Designing a minibinder against a bacterial Immunity protein 30 domain-containing protein

The target is an Immunity protein 30 domain-containing protein, possibly just one domain of it: MSKEFDIYYGEEEFKTVDGGIEDIQAVLMGEDIHAKERLLFYLDWYMDPYYNKDLSVIKEPLKELLQKIVITDNDTDIIEEAIHLLESYTDGPYAILETNKDNISKEFQHKIFYLLSDNI

The starting binder is: NPAPLEDPPVQAHIRRAADHLRRVKRRFGNVDGFIELYREQFREKGYSEEEVEYLAEAIIELMEQLQ

Modelled complex:
Amino acid sequence: MSKEFDIYYGEEEFKTVDGGIEDIQAVLMGEDIHAKERLLFYLDWYMDPYYNKDLSVIKEPLKELLQKIVITDNDTDIIEEAIHLLESYTDGPYAILETNKDNISKEFQHKIFYLLSDNI
Amino acid sequence: NPAPLEDPPVQAHIRRAADHLRRVKRRFGNVDGFIELYREQFREKGYSEEEVEYLAEAIIELMEQLQ
Repeated sequence: MSKEFDIYYGEEEFKTVDGGIEDIQAVLMGEDIHAKERLLFYLDWYMDPYYNKDLSVIKEPLKELLQKIVITDNDTDIIEEAIHLLESYTDGPYAILETNKDNISKEFQHKIFYLLSDNI
Repeated sequence: NPAPLEDPPVQAHIRRAADHLRRVKRRFGNVDGFIELYREQFREKGYSEEEVEYLAEAIIELMEQLQ
């Protein structure tokens, strides 16, 4: 059976990323938890340096958005994936996290202190 | 020509992909959509369809070991 009939997984996410940082922000800061988590897991694939995609336009704004998720989101799986992306594909400094340490969920504070201590 | 399947960068990518799919499966219950993204990436790298299938199976097998 053709993939076109079964699943277009990644199609919406591809269009969002192709639309640029404003489209990414609308999803990641939005209220649709399903769309948000799908985009975060898509970005884990998308940002893999093995395939040498050019991230130069979106990487710094995306780094800011990921930090905002960590300090504002209530879903632990969303926060965990955002931290994973920051650890895996970005470098410090992380000014938004440093300024807003008190807003970080207690269960992630040790991971964030680790992340911050490596990137003064 | 793409790198041999045993090259360290290819093996490292398989490990990262397997861990990614382990997390996908934990959250979404299956990996169907994401494994197709990896197959597409391997095709873009120039692997044959036989090599693409081998690589996809290696990722799935490792993901299952990580469960």

Every structure and outcome here is a computed prediction of the interface, and none comes from the lab.

1. We begin with V10A, in the binder's first helix, where Val10 only grazes the target's Tyr50. Checked in silico, it looks like a binder downgrade. Ala10 makes no lasting contact, although binder Glu44 gains a salt bridge to target Lys53. Valine may help support this end of the interface, but so faint a contact explains little. The starting sequence remains the best design so far.

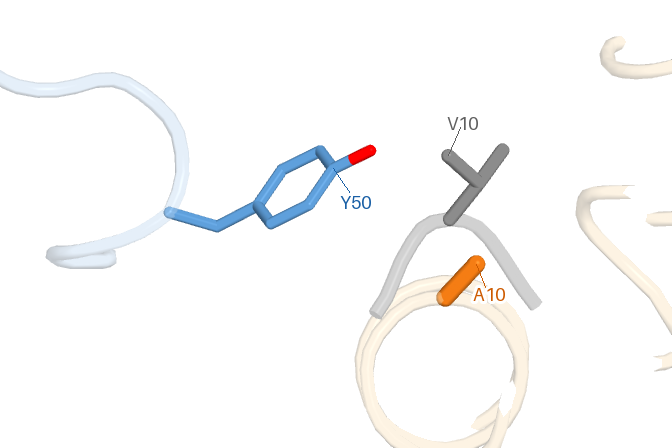
V10A beside target Tyr50, with the old side chain in gray, the new one in orange and target residues in blue. The close-ups each come from a single predicted structure, whose polar contacts are dashed; the text follows the consensus of the predictions, so the two can differ.

2. Tyr38, in the binder's second helix, rests against the target's Trp45. Now, when it comes to Y38M, predicted binding gets worse. Methionine still reaches Trp45, while elsewhere binder Arg26 loses its salt bridge to target Glu80. A flexible chain probably supports the tryptophan less well than tyrosine's broad ring, and we keep Tyr38.

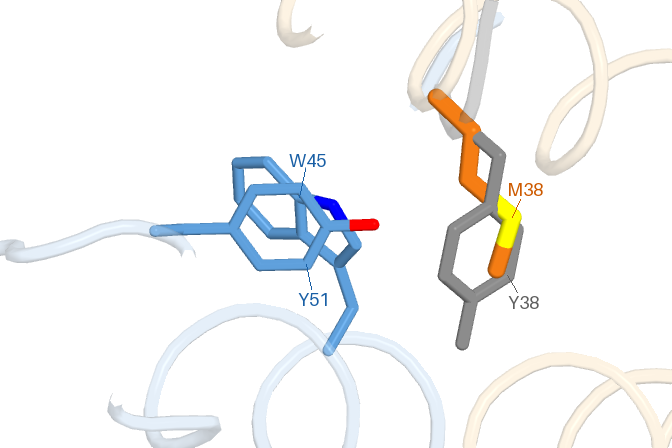
Y38M with target Trp45 and Tyr51.

3. Met63 sits in the binder's third helix and has no stable contact with the target. In the event of M63A, affinity will probably stay put. Alanine makes no contact either, and the shifts are elsewhere, around binder His13 and Gln41. The position seems to contribute little to binding, and the mutation is not carried forward.

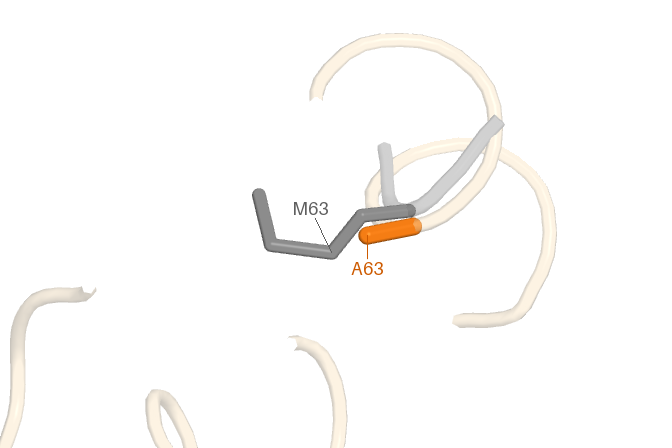
M63A, with no target residue close enough to draw.

4. Next is R16L, in the first helix, where binder Arg16 lies against target Asp48 and forms a salt bridge with it. The way I read the prediction, this is a loss for binding. Leu16 has no dependable contact with the target. Being shorter and uncharged, it presumably has little to offer a carboxylate, so the arginine stays.

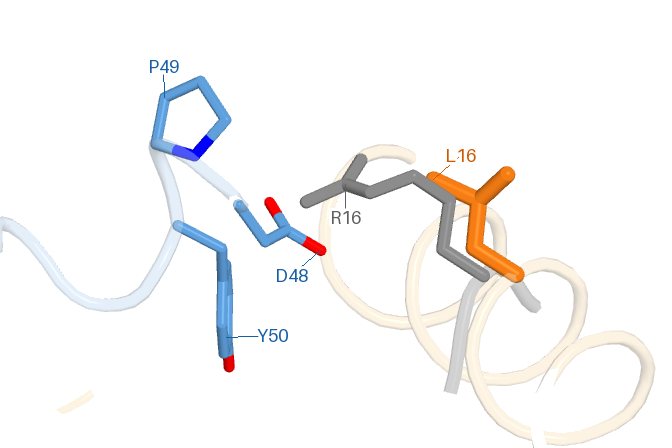
R16L with target Asp48, Pro49 and Tyr50.

5. Binder Phe34, in the second helix, nestles against the target's Phe41 and Tyr42. Checked in silico, F34L looks like a downgrade. Leucine loses both rings and touches target Tyr9 instead, while binder Val24 and Phe28 pick up target Phe5. Leucine is hydrophobic too, but my guess is that it lacks the reach to span this aromatic patch. We keep Phe34.

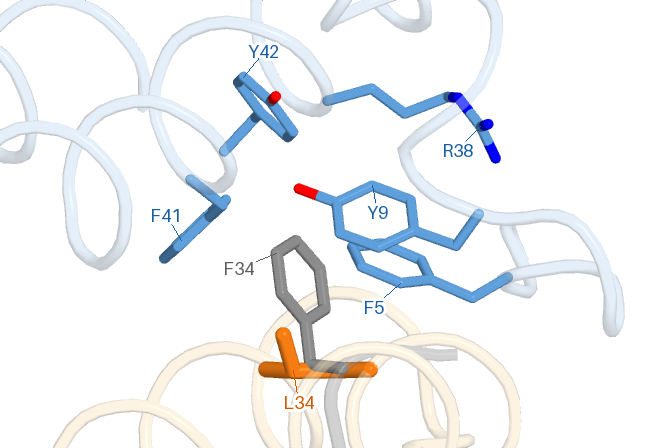
F34L with target Phe5, Tyr9, Arg38, Phe41 and Tyr42.

6. One turn along, binder Leu37 fits against the target's Tyr42 and Trp45. When it comes to L37R, modelled binding gets worse. Arginine keeps Trp45 and trades Tyr42 for Tyr9, and binder Arg16 gains a hydrogen bond to target Tyr89. The likely cost is placing a charge among aromatic rings with no acidic partner, so Leu37 stays.

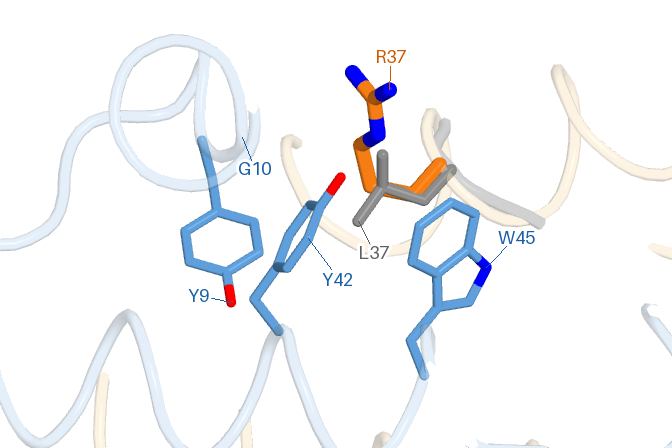
L37R with target Tyr9, Gly10, Tyr42 and Trp45.

7. Tyr47 lies in a loop of the binder and just brushes the target's Tyr50. In the event of Y47H, affinity will probably increase. His47 hydrogen-bonds to Tyr50. Binder Glu44 gains a hydrogen bond to target Tyr51, while binder His13 gives up Tyr51 and settles closer to target Asp48. The smaller polar ring may let this edge of the interface sit more comfortably. This variant becomes the best design so far, and we build on it.

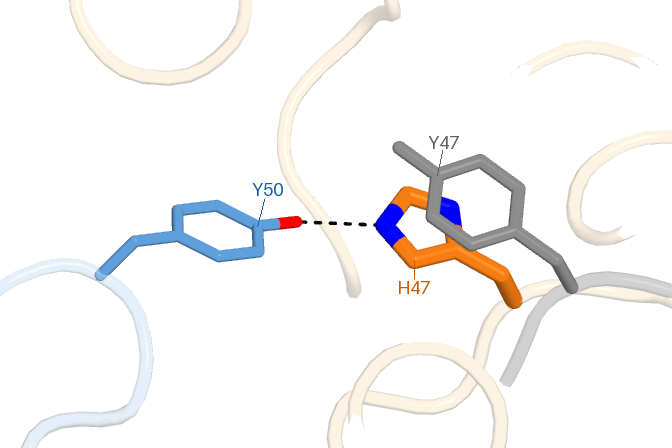
Y47H with target Tyr50.

8. Binder Arg27, late in the first helix, lies across target Glu37 and Phe41 and forms salt bridges with Glu37, Asp75 and Asp77. As I read the prediction, R27T is a non-event for binding. Threonine loses the salt bridges but still touches Glu37 and Phe41. Perhaps these charge pairs are exposed enough that water competes well for them. With nothing gained, we keep Arg27.

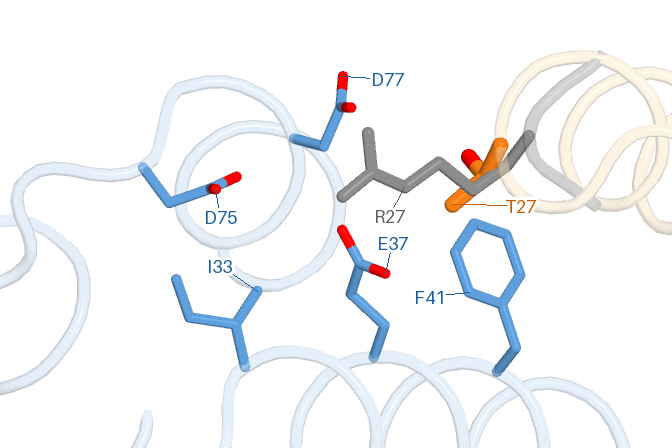
R27T with target Ile33, Glu37, Phe41, Asp75 and Asp77.

9. Binder Glu44, in the second helix, leans on target Tyr51, hydrogen-bonds to it and forms a salt bridge with target Lys53. Checked in silico, E44I looks like a major downgrade. Isoleucine holds on to neither partner, and binder His13 returns to Tyr51. This spot appears to need a polar, negatively charged side chain, which isoleucine cannot imitate. Glu44 stays.

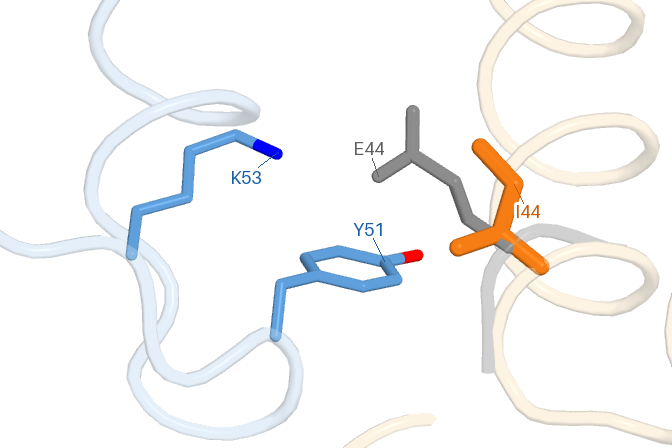
E44I with target Tyr51 and Lys53.

10. Phe28, at the end of the binder's first helix, presses against the target's Glu37, Arg38 and Phe41. Now, with F28V, predicted binding gets much worse. Valine loses all three and only skims target Phe5. The large ring probably fills a space between the target's phenylalanine and the stems of those charged side chains, and valine is too small for it. We keep Phe28.

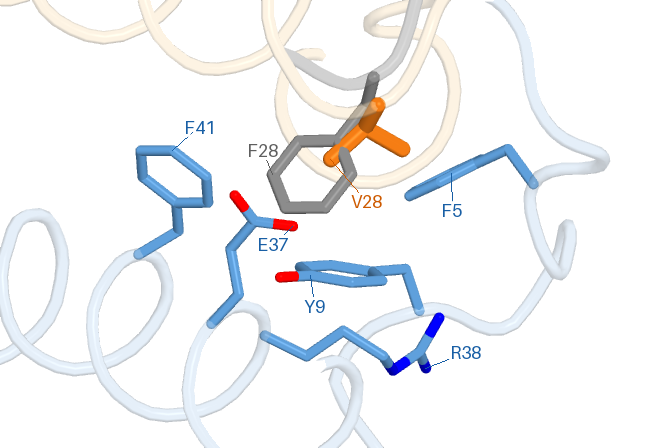
F28V with target Phe5, Tyr9, Glu37, Arg38 and Phe41.

11. Binder Arg23, in the first helix, forms salt bridges with target Asp44 and Glu81, hydrogen-bonds to His84, and lies against both His84 and Phe41. In the event of R23Y, affinity will probably decrease sharply. Tyrosine touches target Glu80 and His84 and hydrogen-bonds to Lys111, but both salt bridges are gone. Those new contacts seem a poor substitute for arginine's network, and the mutation is dropped.

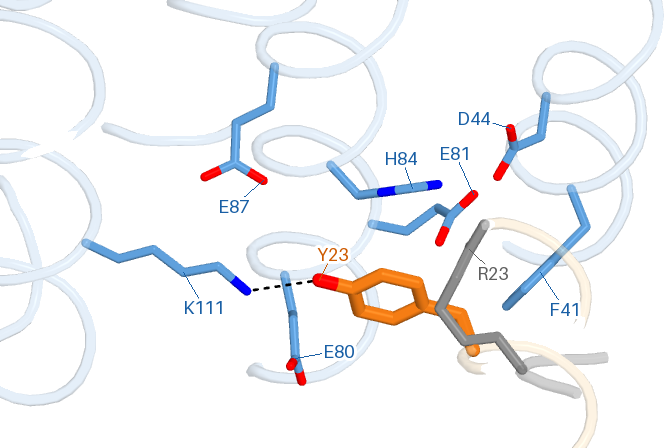
R23Y with target Phe41, Asp44, Glu80, Glu81, His84, Glu87 and Lys111.

12. R23K puts another positive residue in place of the arginine that links the target's Asp44, Glu81, His84 and Phe41. The way I see the prediction, this is a large loss for binding. Lysine keeps both salt bridges and Phe41, but loses His84 entirely. Taken with the tyrosine, this suggests that charge alone is not enough: arginine's flat guanidinium group can serve the acids and the histidine at once. Arg23 stays.

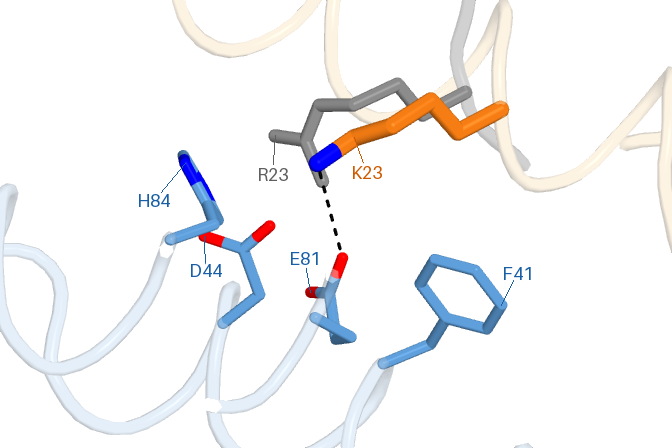
R23K with target Phe41, Asp44, Glu81 and His84.

13. We return to binder Phe34, which in the best design so far touches the target's Tyr9, Phe41 and Tyr42. Checked in silico, F34M looks like a wash. Methionine keeps Tyr9 and Phe41 and exchanges Tyr42 for Trp45. Its long, flexible chain apparently reaches across the patch where branched leucine did not, so a ring may not be essential. We stay with Phe34.

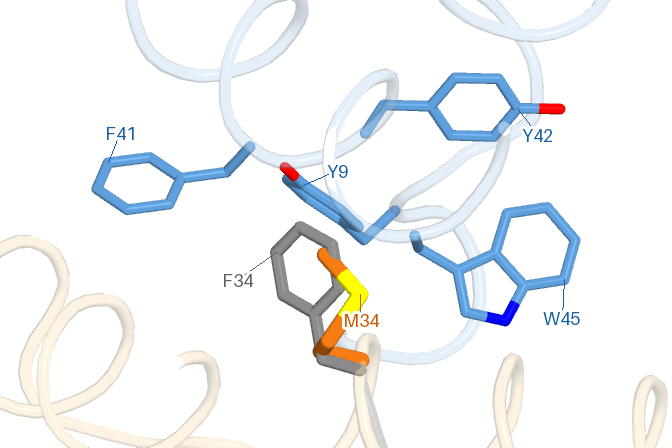
F34M with target Tyr9, Phe41, Tyr42 and Trp45.

14. F28I replaces the binder ring that rests on target Glu37, Arg38 and Phe41. When it comes to this mutation, modelled binding gets far worse. Isoleucine retains Arg38 and Phe41 but loses Glu37, as does the salt bridge from binder Arg27. Like valine, it branches close to the backbone and probably cannot fill the space as a broad ring does. Phe28 stays.

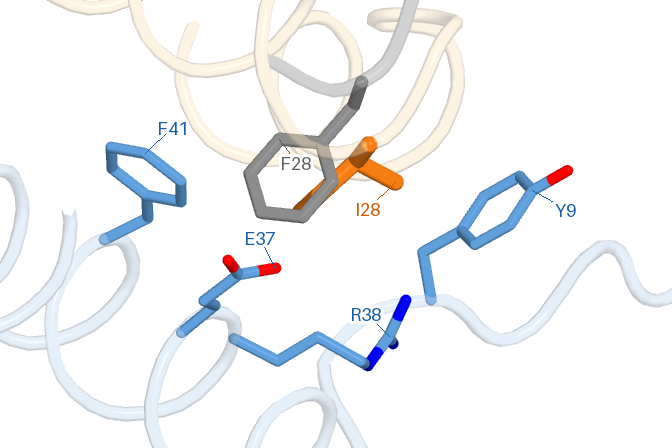
F28I with target Tyr9, Glu37, Arg38 and Phe41.

15. Back in the second helix, binder Tyr38 still lies against target Trp45. In the event of Y38I, affinity will probably fall a long way. Isoleucine loses Trp45 and only grazes target Tyr51, and binder His20 loses touch with Trp45 too. Methionine at least reached the tryptophan, which may be why it cost less. We keep the tyrosine.

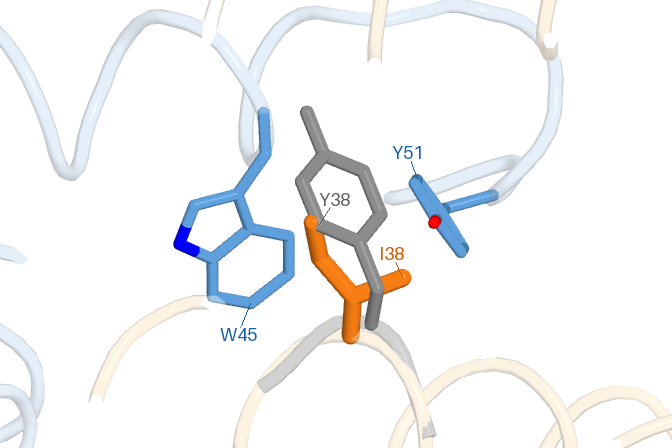
Y38I with target Trp45 and Tyr51.

16. F34P changes the binder residue that sits among the target's Tyr9, Phe41 and Tyr42. My reading of the prediction is a heavy loss for binding. Proline leaves all three rings and touches only target Ile7. It has even less reach than leucine and, lacking a backbone NH, may also disturb the second helix. The mutation is dropped.

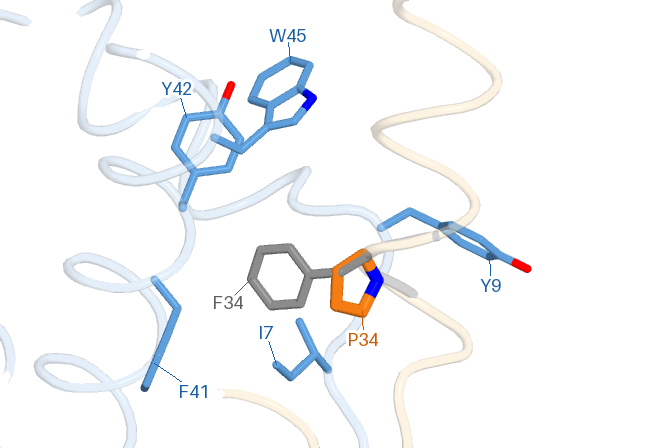
F34P with target Ile7, Tyr9, Phe41, Tyr42 and Trp45.

17. Binder His20, in the middle of the first helix, hydrogen-bonds to the backbone of target Phe41 and sits against Asp44 and Trp45. Checked in silico, H20L looks like an upgrade. Leucine gives up the hydrogen bond but fits against all three residues. Between two aromatic rings, a snug nonpolar side chain is plausibly worth more than a polar one that must shed water. Binder His47 also loses its hydrogen bond to target Tyr50, so that bond does not seem essential. The best design so far now carries Y47H and H20L.

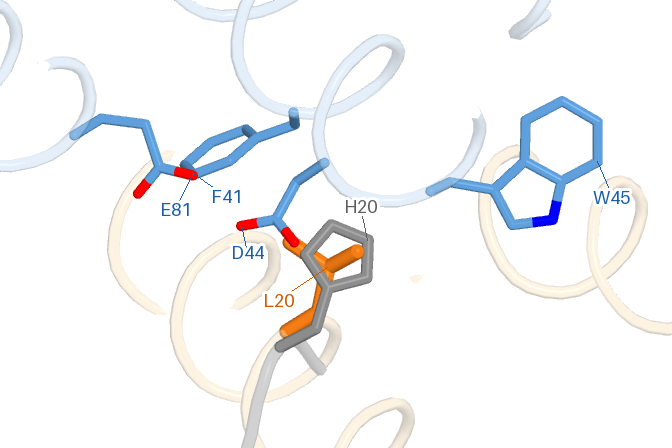
H20L with target Phe41, Asp44, Trp45 and Glu81.

18. Y38H puts a different ring in place of the binder tyrosine that supports target Trp45. Here, predicted binding gets worse. Histidine keeps Trp45 and adds a hydrogen bond to target Tyr51, but binder Glu44 loses its bonds to Tyr51 and Lys53, and binder Leu37 loses a backbone hydrogen bond to Trp45. Along with methionine and isoleucine, this suggests that tyrosine's size and shape both matter. Tyr38 stays.

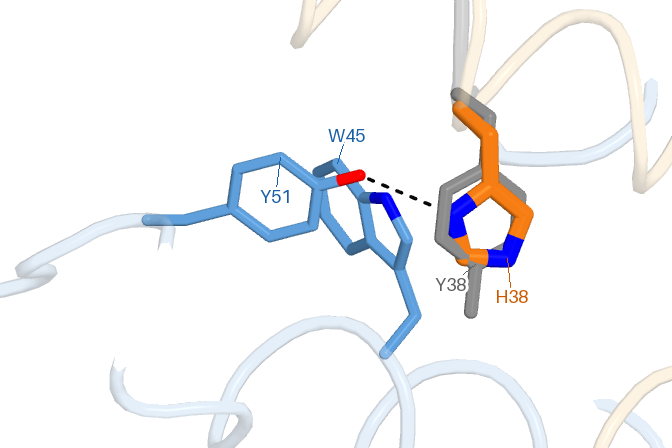
Y38H with target Trp45 and Tyr51.

19. Binder Leu21, in the first helix, makes no persistent contact with the target. In the event of L21I, affinity will probably stay where it is. Isoleucine makes no contact either, and a similar hydrophobic side chain presumably leaves the helix much as before. We keep Leu21.

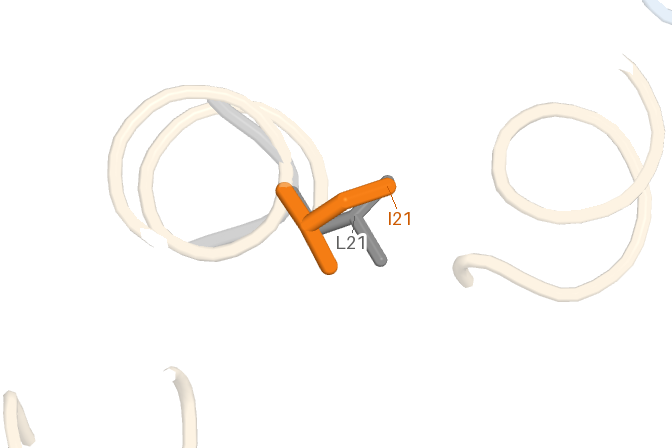
L21I, with no target residue near enough to draw.

The best design overall carries Y47H and H20L, has a confidently modelled interface, and is predicted to bind far better than the starting one: NPAPLEDPPVQAHIRRAADLLRRVKRRFGNVDGFIELYREQFREKGHSEEEVEYLAEAIIELMEQLQ

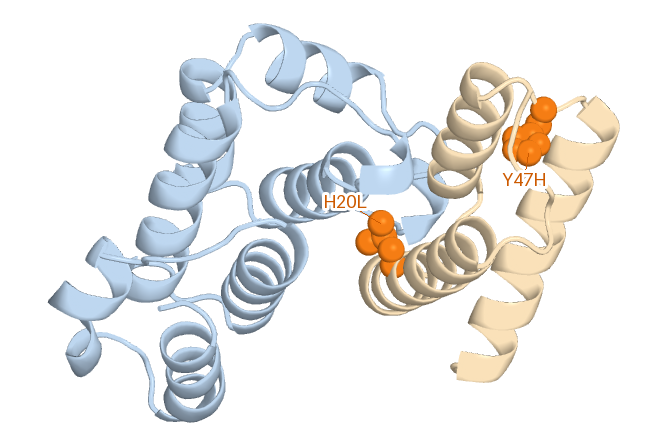
The whole final complex, with the target in pale blue, the binder in pale orange and the side chains that differ from the start as orange spheres.

So what does this target want? The predictions favor nonpolar cover for its aromatic patch of Tyr9, Phe41, Tyr42 and Trp45. On the binder, that means leucine at 20 and 37, phenylalanine at 28, tyrosine at 38, and a far-reaching side chain at 34, either phenylalanine or methionine.

Around that patch, they favor specific polar partners. Binder Arg23 engages target Asp44, Glu81 and His84, binder Arg16 pairs with target Asp48, and binder Glu44 holds target Tyr51 and Lys53. Histidine is preferred to tyrosine at binder position 47, though its own hydrogen bond does not persist. Binder positions 21, 27 and 63 tolerate the substitutions tried, so even a residue rich in salt bridges can be dispensable.

The predictions argue against shrinking the binder side chains at 10, 28 or 38, putting leucine or proline at 34, introducing arginine at 37, or making 16 or 44 hydrophobic. And at 23 they favor arginine itself, even over lysine.